The surface this nanobody covers is mostly a stretch of beta strands, where nonpolar side chains mingle with charged ones, bordered by loops and a helix. It belongs to a cupin type-2 domain-containing protein from the Parcubacteria group. Every structure and binding outcome we discuss is a model's prediction, with nothing measured at the bench.

Here is the target: MENKEKIKQRMLREGFSIISEYDDPPNEVFPDHDHPGDQLLIIVRGSIEVTVSGKTSILKPRDEIFFPAKVVHKAKIGPEGCLYIDGERPAAQE

And here is the starting binder: QVQLQESGGGLVQAGGSLRLSCAASGSDFSNNQMGWYRQAPGKQREFVAISFLDLEIYAGSVKGRFTISRDNAKNTVYLQMNSLEPEDTAVYYCNVLYSGRQYWGQGTQVTVSA

Predicted structure:
């Protein structure tokens, strides 16, 4: 199992310049949103439900998802809460 | 070591279809995000489609025309490309997200003629 510090260091090496740690309470809801840059989400403890375009998956420890810039998604924190690391970086310009 | 190998590219007339395949090795990627990106000459690599568990995510420019799918038993991801347009001309790269890092194949050329 990889600890939080190793995850953050790897995100830095991969070009994620804004790295945040969240430990959110059970069942917290994040309605549909997007980001202007790319986002990498890595689950450390608990669970988070992610929905994109009407499809839903539950992410568990060690799961990771990359959202390219401007991809709309929503989330719901699982019943046991969720500790996760969030990395953001600028999108490539089109 | 993570390795990705794309196939299925080629030359096709506008309105046609192609199916890309990407075989992955080095791990079981059933619970990892896999996807397709593309890079046209003089442009930056751009996102095309992503598959992760039950999620499928598409770039707006390809939504409704392209379909990502996967066969986890073969460690393989596919991109079905329909209603192709000249603007889809690019090198298409397979990608897997593994341990916080994106790994890339060598790419396969897709050329769509008018």
């Amino acid at each position: 199992m990889e600890n939080k510090e190793k995850i953050k260091q790897r995100m830095l090496r991969e070009g994620f310049s804004i790295i945040s740690e969240y430990d959110d309470p059970p069942n917290e809801v994040f309605p549909d949103h997007d980001h202007p840059g790319d986002q990498l989400l890595i689950i450390v403890r608990g669970s988070i439900e992610v929905t994109v375009s009407g499809k839903t998956s539950i992410l568990k420890p060690r799961d990771e998802i990359f959202f390219p810039a401007k991809v709309v998604h929503k989330a719901k924190i699982g019943p046991e809460g969720c500790l996760y690391i969030d990395g953001e970086r600028p999108a490539a310009q089109e | 070591q993570v390795q990705l190998q794309e196939s299925g590219g080629g030359l096709v007339q506008a309105g046609g279809s192609l199916r890309l395949s990407c075989a992955a090795s080095g791990s079981d990627f059933s619970n990892n995000q896999m996807g397709w990106y593309r890079q046209a000459p003089g442009k930056q690599r751009e996102f095309v489609a992503i598959s992760f568990l039950d999620l499928e995510i598409y770039a707006g420019s390809v939504k409704g025309r392209f379909t990502i799918s996967r066969d986890n038993a073969k460690n393989t991801v596919y991109l079905q490309m329909n209603s192709l347009e000249p603007e889809d001309t690019a090198v298409y790269y397979c990608n897997v997200l593994y341990s916080g890092r994106q790994y890339w194949g060598q790419g396969t050329q897709v050329t769509v003629s008018a």

We number residues straight along each chain, without an antibody scheme. Each mutant is built on, and compared with, the best design so far, which we call the current lead.

We begin in the binder's CDR3 loop with R101Y, replacing an arginine that forms a salt bridge with E14 on the target's helix. The R101Y variant is predicted to bind less strongly. Tyrosine rests against target R10 and E14, but that contact apparently cannot make up for the lost charge pairing.

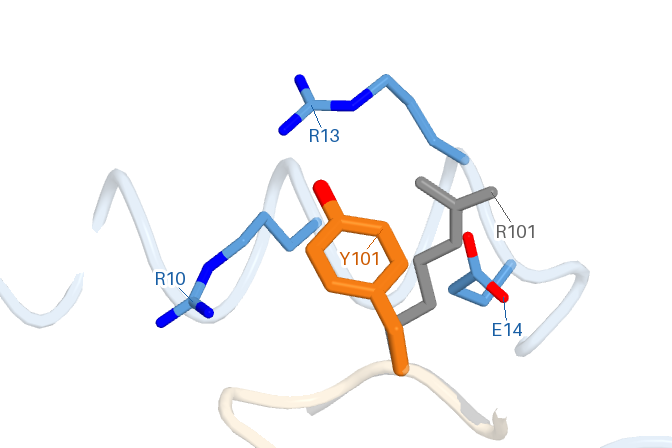
R101Y is shown near target R10, R13 and E14, with the old side chain gray, the new one orange and target residues blue. Dashes in these pictures mark polar contacts in a single prediction; the discussion ignores those that don't recur across predictions.

Next comes L97H, at a CDR3 leucine nestled against target L40, E64, I65 and F66. With L97H, the binder is expected to bind far less tightly. The model cannot place this mutant reliably, so we can only infer that polar histidine suits this largely greasy patch poorly.

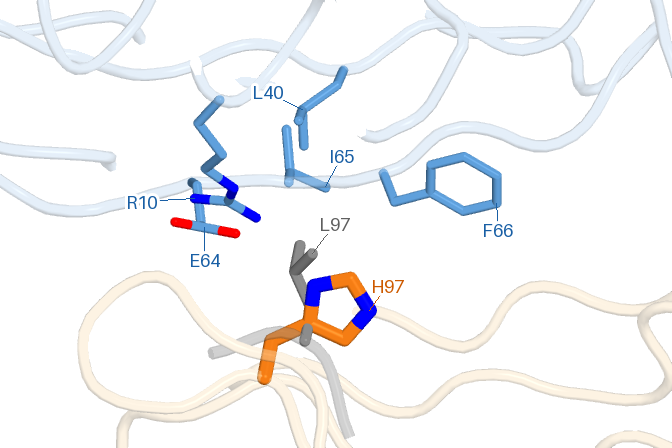
L97H is shown with target L40, E64, I65 and F66.

Q102F replaces a CDR3 glutamine that touches target F66 and hydrogen bonds to target R89. Predicted engagement of the target intensifies. Phenylalanine lies against target E14, F16 and F66, and its backbone hydrogen bonds to E14. Joining those aromatic neighbours plausibly outweighs the lost bond to R89, and Q102F enters the current lead.

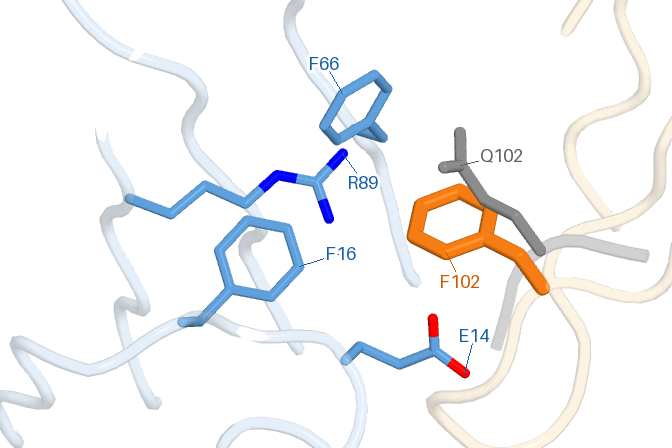
Q102F is shown with target E14, F16, F66 and R89.

Over in CDR2, L55Y changes a leucine lying across the target's strand residues V50, K55, T56 and S57. For L55Y, the model expects binding to fall steeply. No dependable bound structure emerges, though the ring may simply be too bulky here.

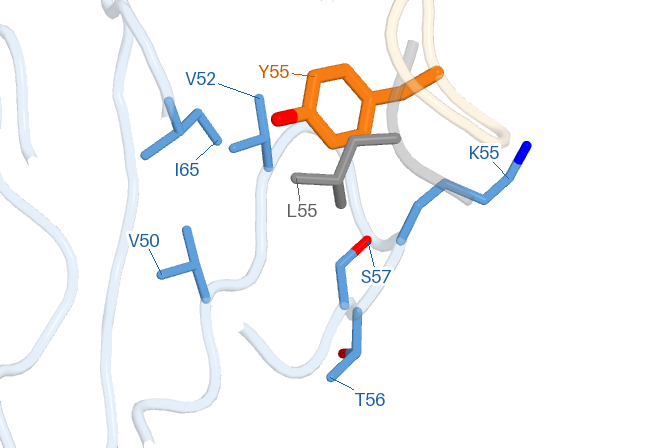
L55Y appears beside target V50, K55, T56 and S57.

Next door, D54E lengthens an aspartate whose backbone hydrogen bonds to target S57. In silico, D54E should not appreciably alter affinity. Glutamate keeps that bond and adds another to S57, perhaps too exposed to water to matter. The current lead keeps aspartate.

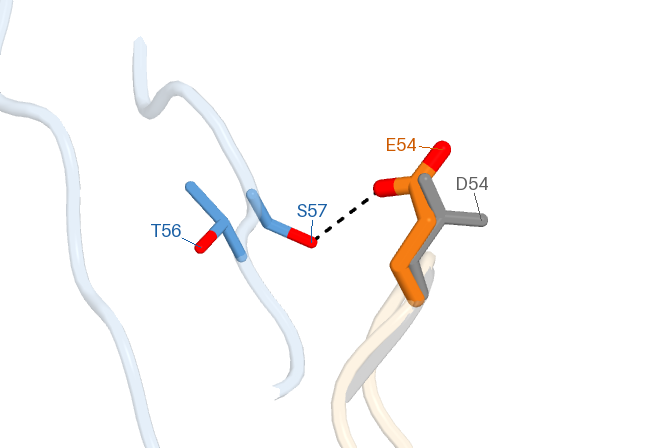
D54E appears beside target T56 and S57.

L55Q returns us to the leucine spanning target V50 and K55 through S57. This variant is predicted to bind much less strongly, and again there is no trustworthy structure to inspect. With both tyrosine and glutamine faring badly, the site seems to prefer a compact, nonpolar side chain.

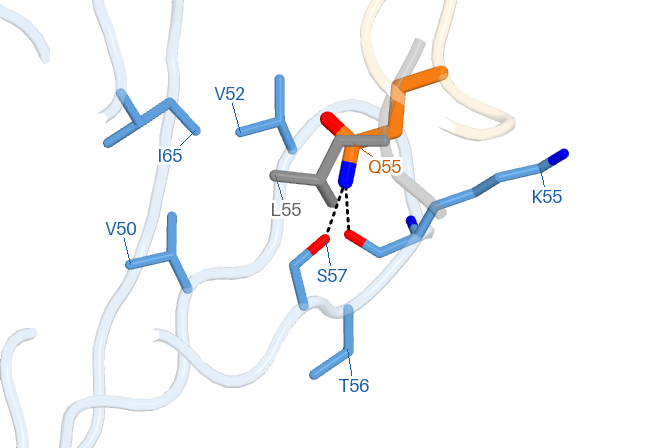
L55Q is shown with target V50, K55, T56 and S57.

Now we pair L97W with Y98N in CDR3. The leucine contacts target L40, E64 and I65, while the tyrosine only grazes E64. With both substitutions, the binder is expected to bind far less tightly. Tryptophan touches L40 and hydrogen bonds to E64, and asparagine finds no lasting partner. Binder S99 and G100 lose their backbone bonds to the target, suggesting that the large ring displaces the loop, though either substitution could contribute.

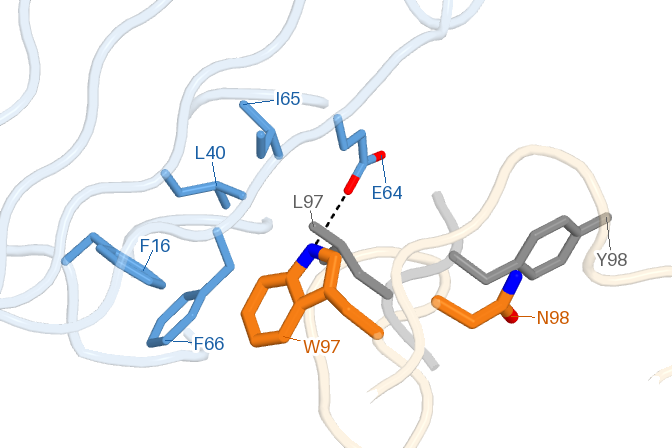
L97W and Y98N appear with target L40, E64, I65 and F66.

Consider N31R together with S99D. The CDR1 asparagine scarcely reaches target D63, and the CDR3 serine makes backbone hydrogen bonds to target R10 and E64. Modelled engagement intensifies. The new arginine forms a salt bridge with D63 and the aspartate with R10, although they approach like charges at target K60 and E2, respectively. Charge pairing likely explains the gain, which we cannot apportion, and both substitutions join the current lead.

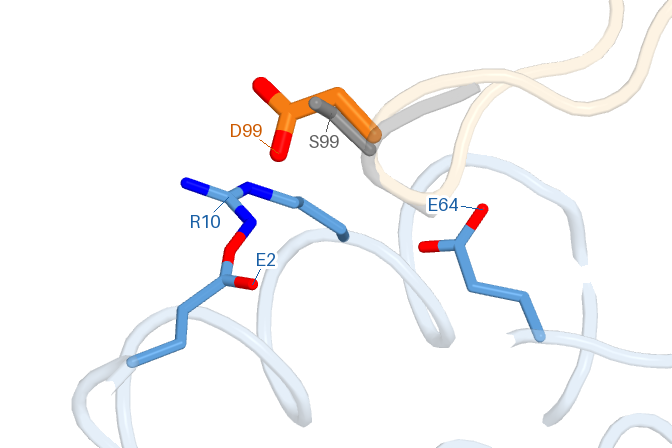
S99D is shown with target E2, R10 and E64.

E56W with L97H changes a CDR2 glutamate that skims target V52 and K55, along with the leucine on target L40, E64 and I65. The model expects binding to fall sharply. Tryptophan leans on K55, while histidine hydrogen bonds to E64 but leaves I65. Binder D99 also loses its salt bridge, and binder D54 its backbone bond. Given how L97H fared by itself, histidine is the likelier cause.

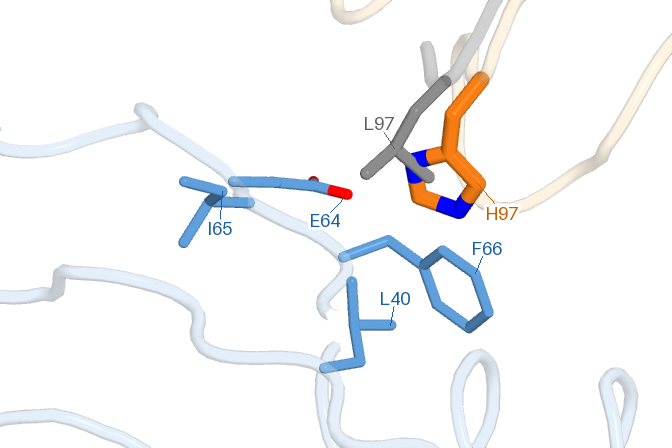
L97H appears among target L40, E64, I65 and F66.

F52Y adds a hydroxyl to a CDR2 ring seated against target L59, D63 and I65. In silico, F52Y should lower affinity. Tyrosine hydrogen bonds to the backbone of target E64 and loses contact with D63. Perhaps that bond does not repay the cost of stripping water from the hydroxyl.

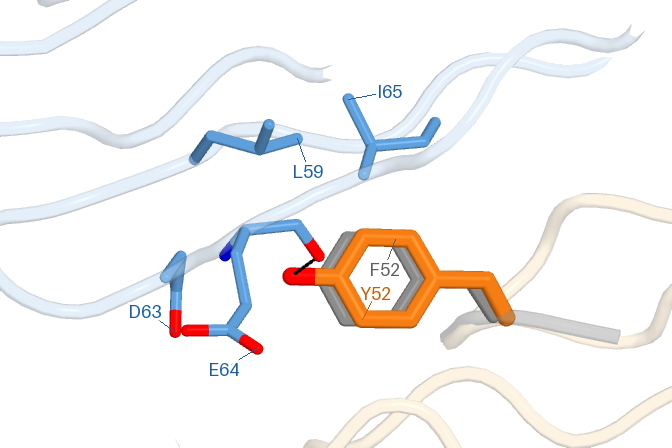
F52Y is shown with target L59, D63, E64 and I65.

E56D shortens the glutamate that brushes target V52 and K55. The E56D variant is predicted to bind about as strongly. Aspartate only grazes V52, so there seems little to gain or lose, and the current lead stands.

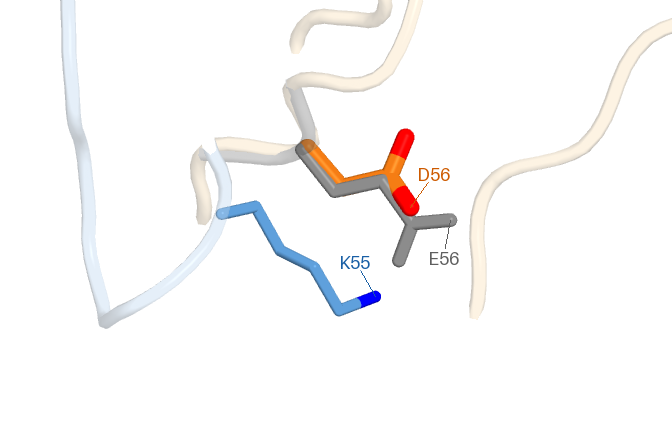
E56D appears near target K55.

Now take R31K with D54E. The arginine pairs with target D63, and the aspartate's backbone bonds to target S57. With these substitutions, the binder is expected to bind less tightly. Glutamate maintains the bond to S57, but lysine hardly reaches D63, and the salt bridge disappears. Since D54E alone was neutral earlier, we suspect that arginine's longer reach matters.

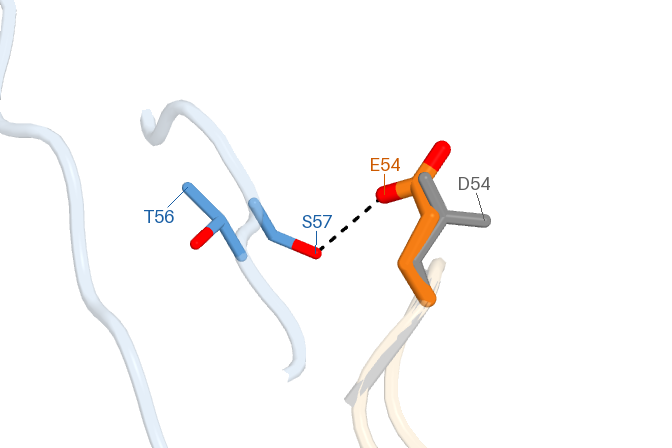
D54E is shown with target T56 and S57.

I50F with L97H alters a CDR2 isoleucine touching target P68 and the leucine against target L40, E64 and I65. Predicted engagement wanes. Phenylalanine covers target F66 as well as P68, and histidine hydrogen bonds to target E14. However, histidine gives up I65, and binder D99 loses its links to target R10 and E64. The disturbance in CDR3 probably outweighs the added contacts.

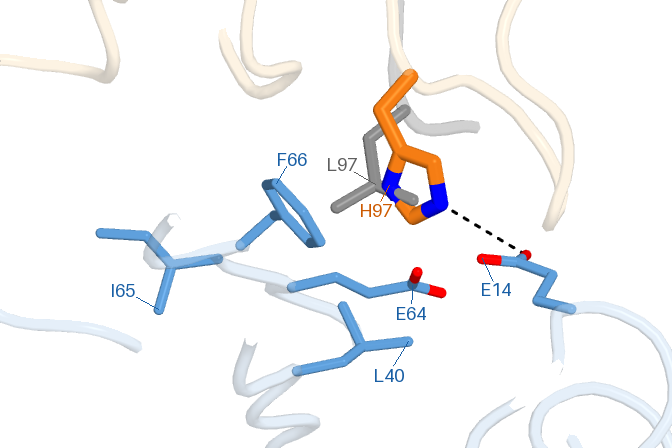
L97H is shown with target E14, L40, E64 and I65.

D54E with E56K lengthens the aspartate bonded to target S57 and reverses the charge of the glutamate skimming target V52 and K55. The model expects binding to hold. The backbone bond survives and lysine makes only glancing contact with V52, suggesting that charge matters little at binder position 56. Neither substitution is kept.

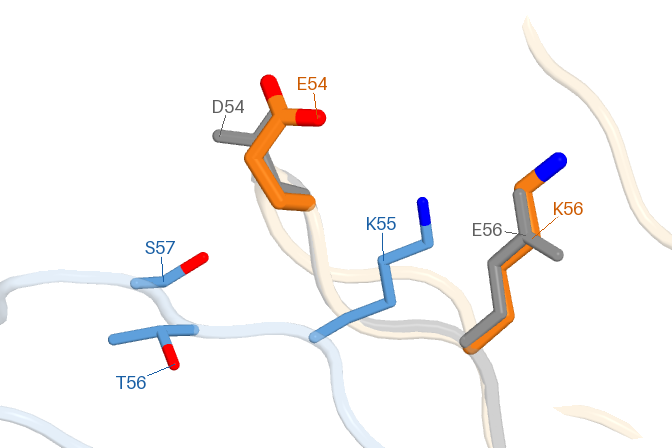
D54E and E56K appear beside target K55, T56 and S57.

I50R with I57V replaces two CDR2 isoleucines, the first touching target P68 and the second target V52 and V71. In silico, this pair should lower affinity greatly. Arginine lies against target F66 and P68, while valine keeps only V71. A charge on nonpolar ground, thinner packing, or both could be responsible.

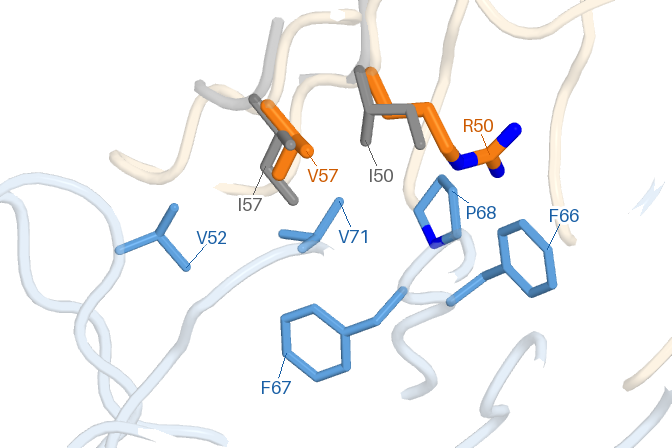
I50R and I57V are shown with target V52, F66, P68 and V71.

Y98K with D99E changes the tyrosine grazing target E64 and the aspartate that pairs with target R10 and bonds through its backbone to E64. This variant is predicted to bind more strongly. Lysine still hardly touches the target. Glutamate keeps the aspartate's bonds, adds a backbone bond to R10 and no longer sits close to target E2. Less repulsion and a better seated loop may explain the gain, though neither substitution is tested alone. Both are kept.

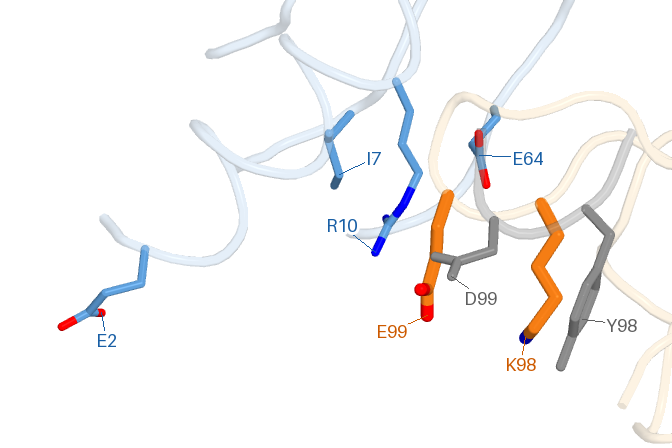
Y98K and D99E appear with target E2, I7, R10 and E64.

That gives us the best design overall, carrying N31R, Y98K, S99E and Q102F relative to the start. It is predicted to bind far better than the starting nanobody, with a confidently modelled interface.

Here is its sequence: QVQLQESGGGLVQAGGSLRLSCAASGSDFSRNQMGWYRQAPGKQREFVAISFLDLEIYAGSVKGRFTISRDNAKNTVYLQMNSLEPEDTAVYYCNVLKEGRFYWGQGTQVTVSA

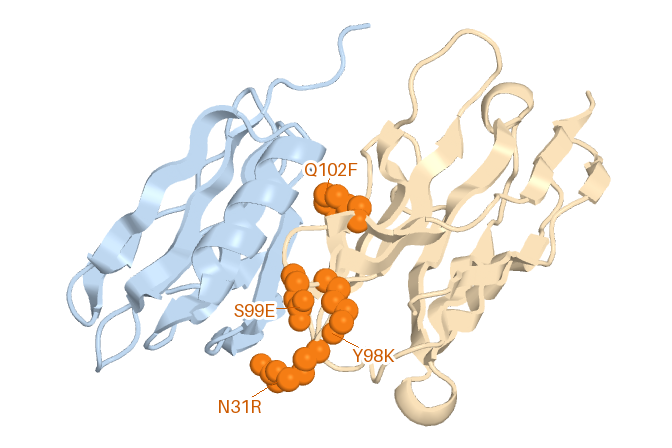
The final complex shows the target in pale blue and the binder in pale orange, with side chains that differ from the start as orange spheres.

So what does this target want? The predictions favor a nonpolar core on the binder: leucines at 55 and 97, phenylalanine at 52, and probably the isoleucines at 50 and 57, which are only ever changed in pairs of substitutions. They also favor phenylalanine at 102, against target F16 and F66. Binder Q33, Q44, F47, L53 and G100 make contacts too, but remain untested.

Around that core, they favor matched charges, with binder R31 facing target D63, and binder E99, accompanied by K98, facing target R10. Arginine is preferred to tyrosine at binder position 101, while positions 54 and 56 tolerate some change. The predictions argue against polar or oversized replacements in the core, and against disturbing the CDR3 backbone bonds to target R10 and E64, even when a new hydrogen bond comes in exchange.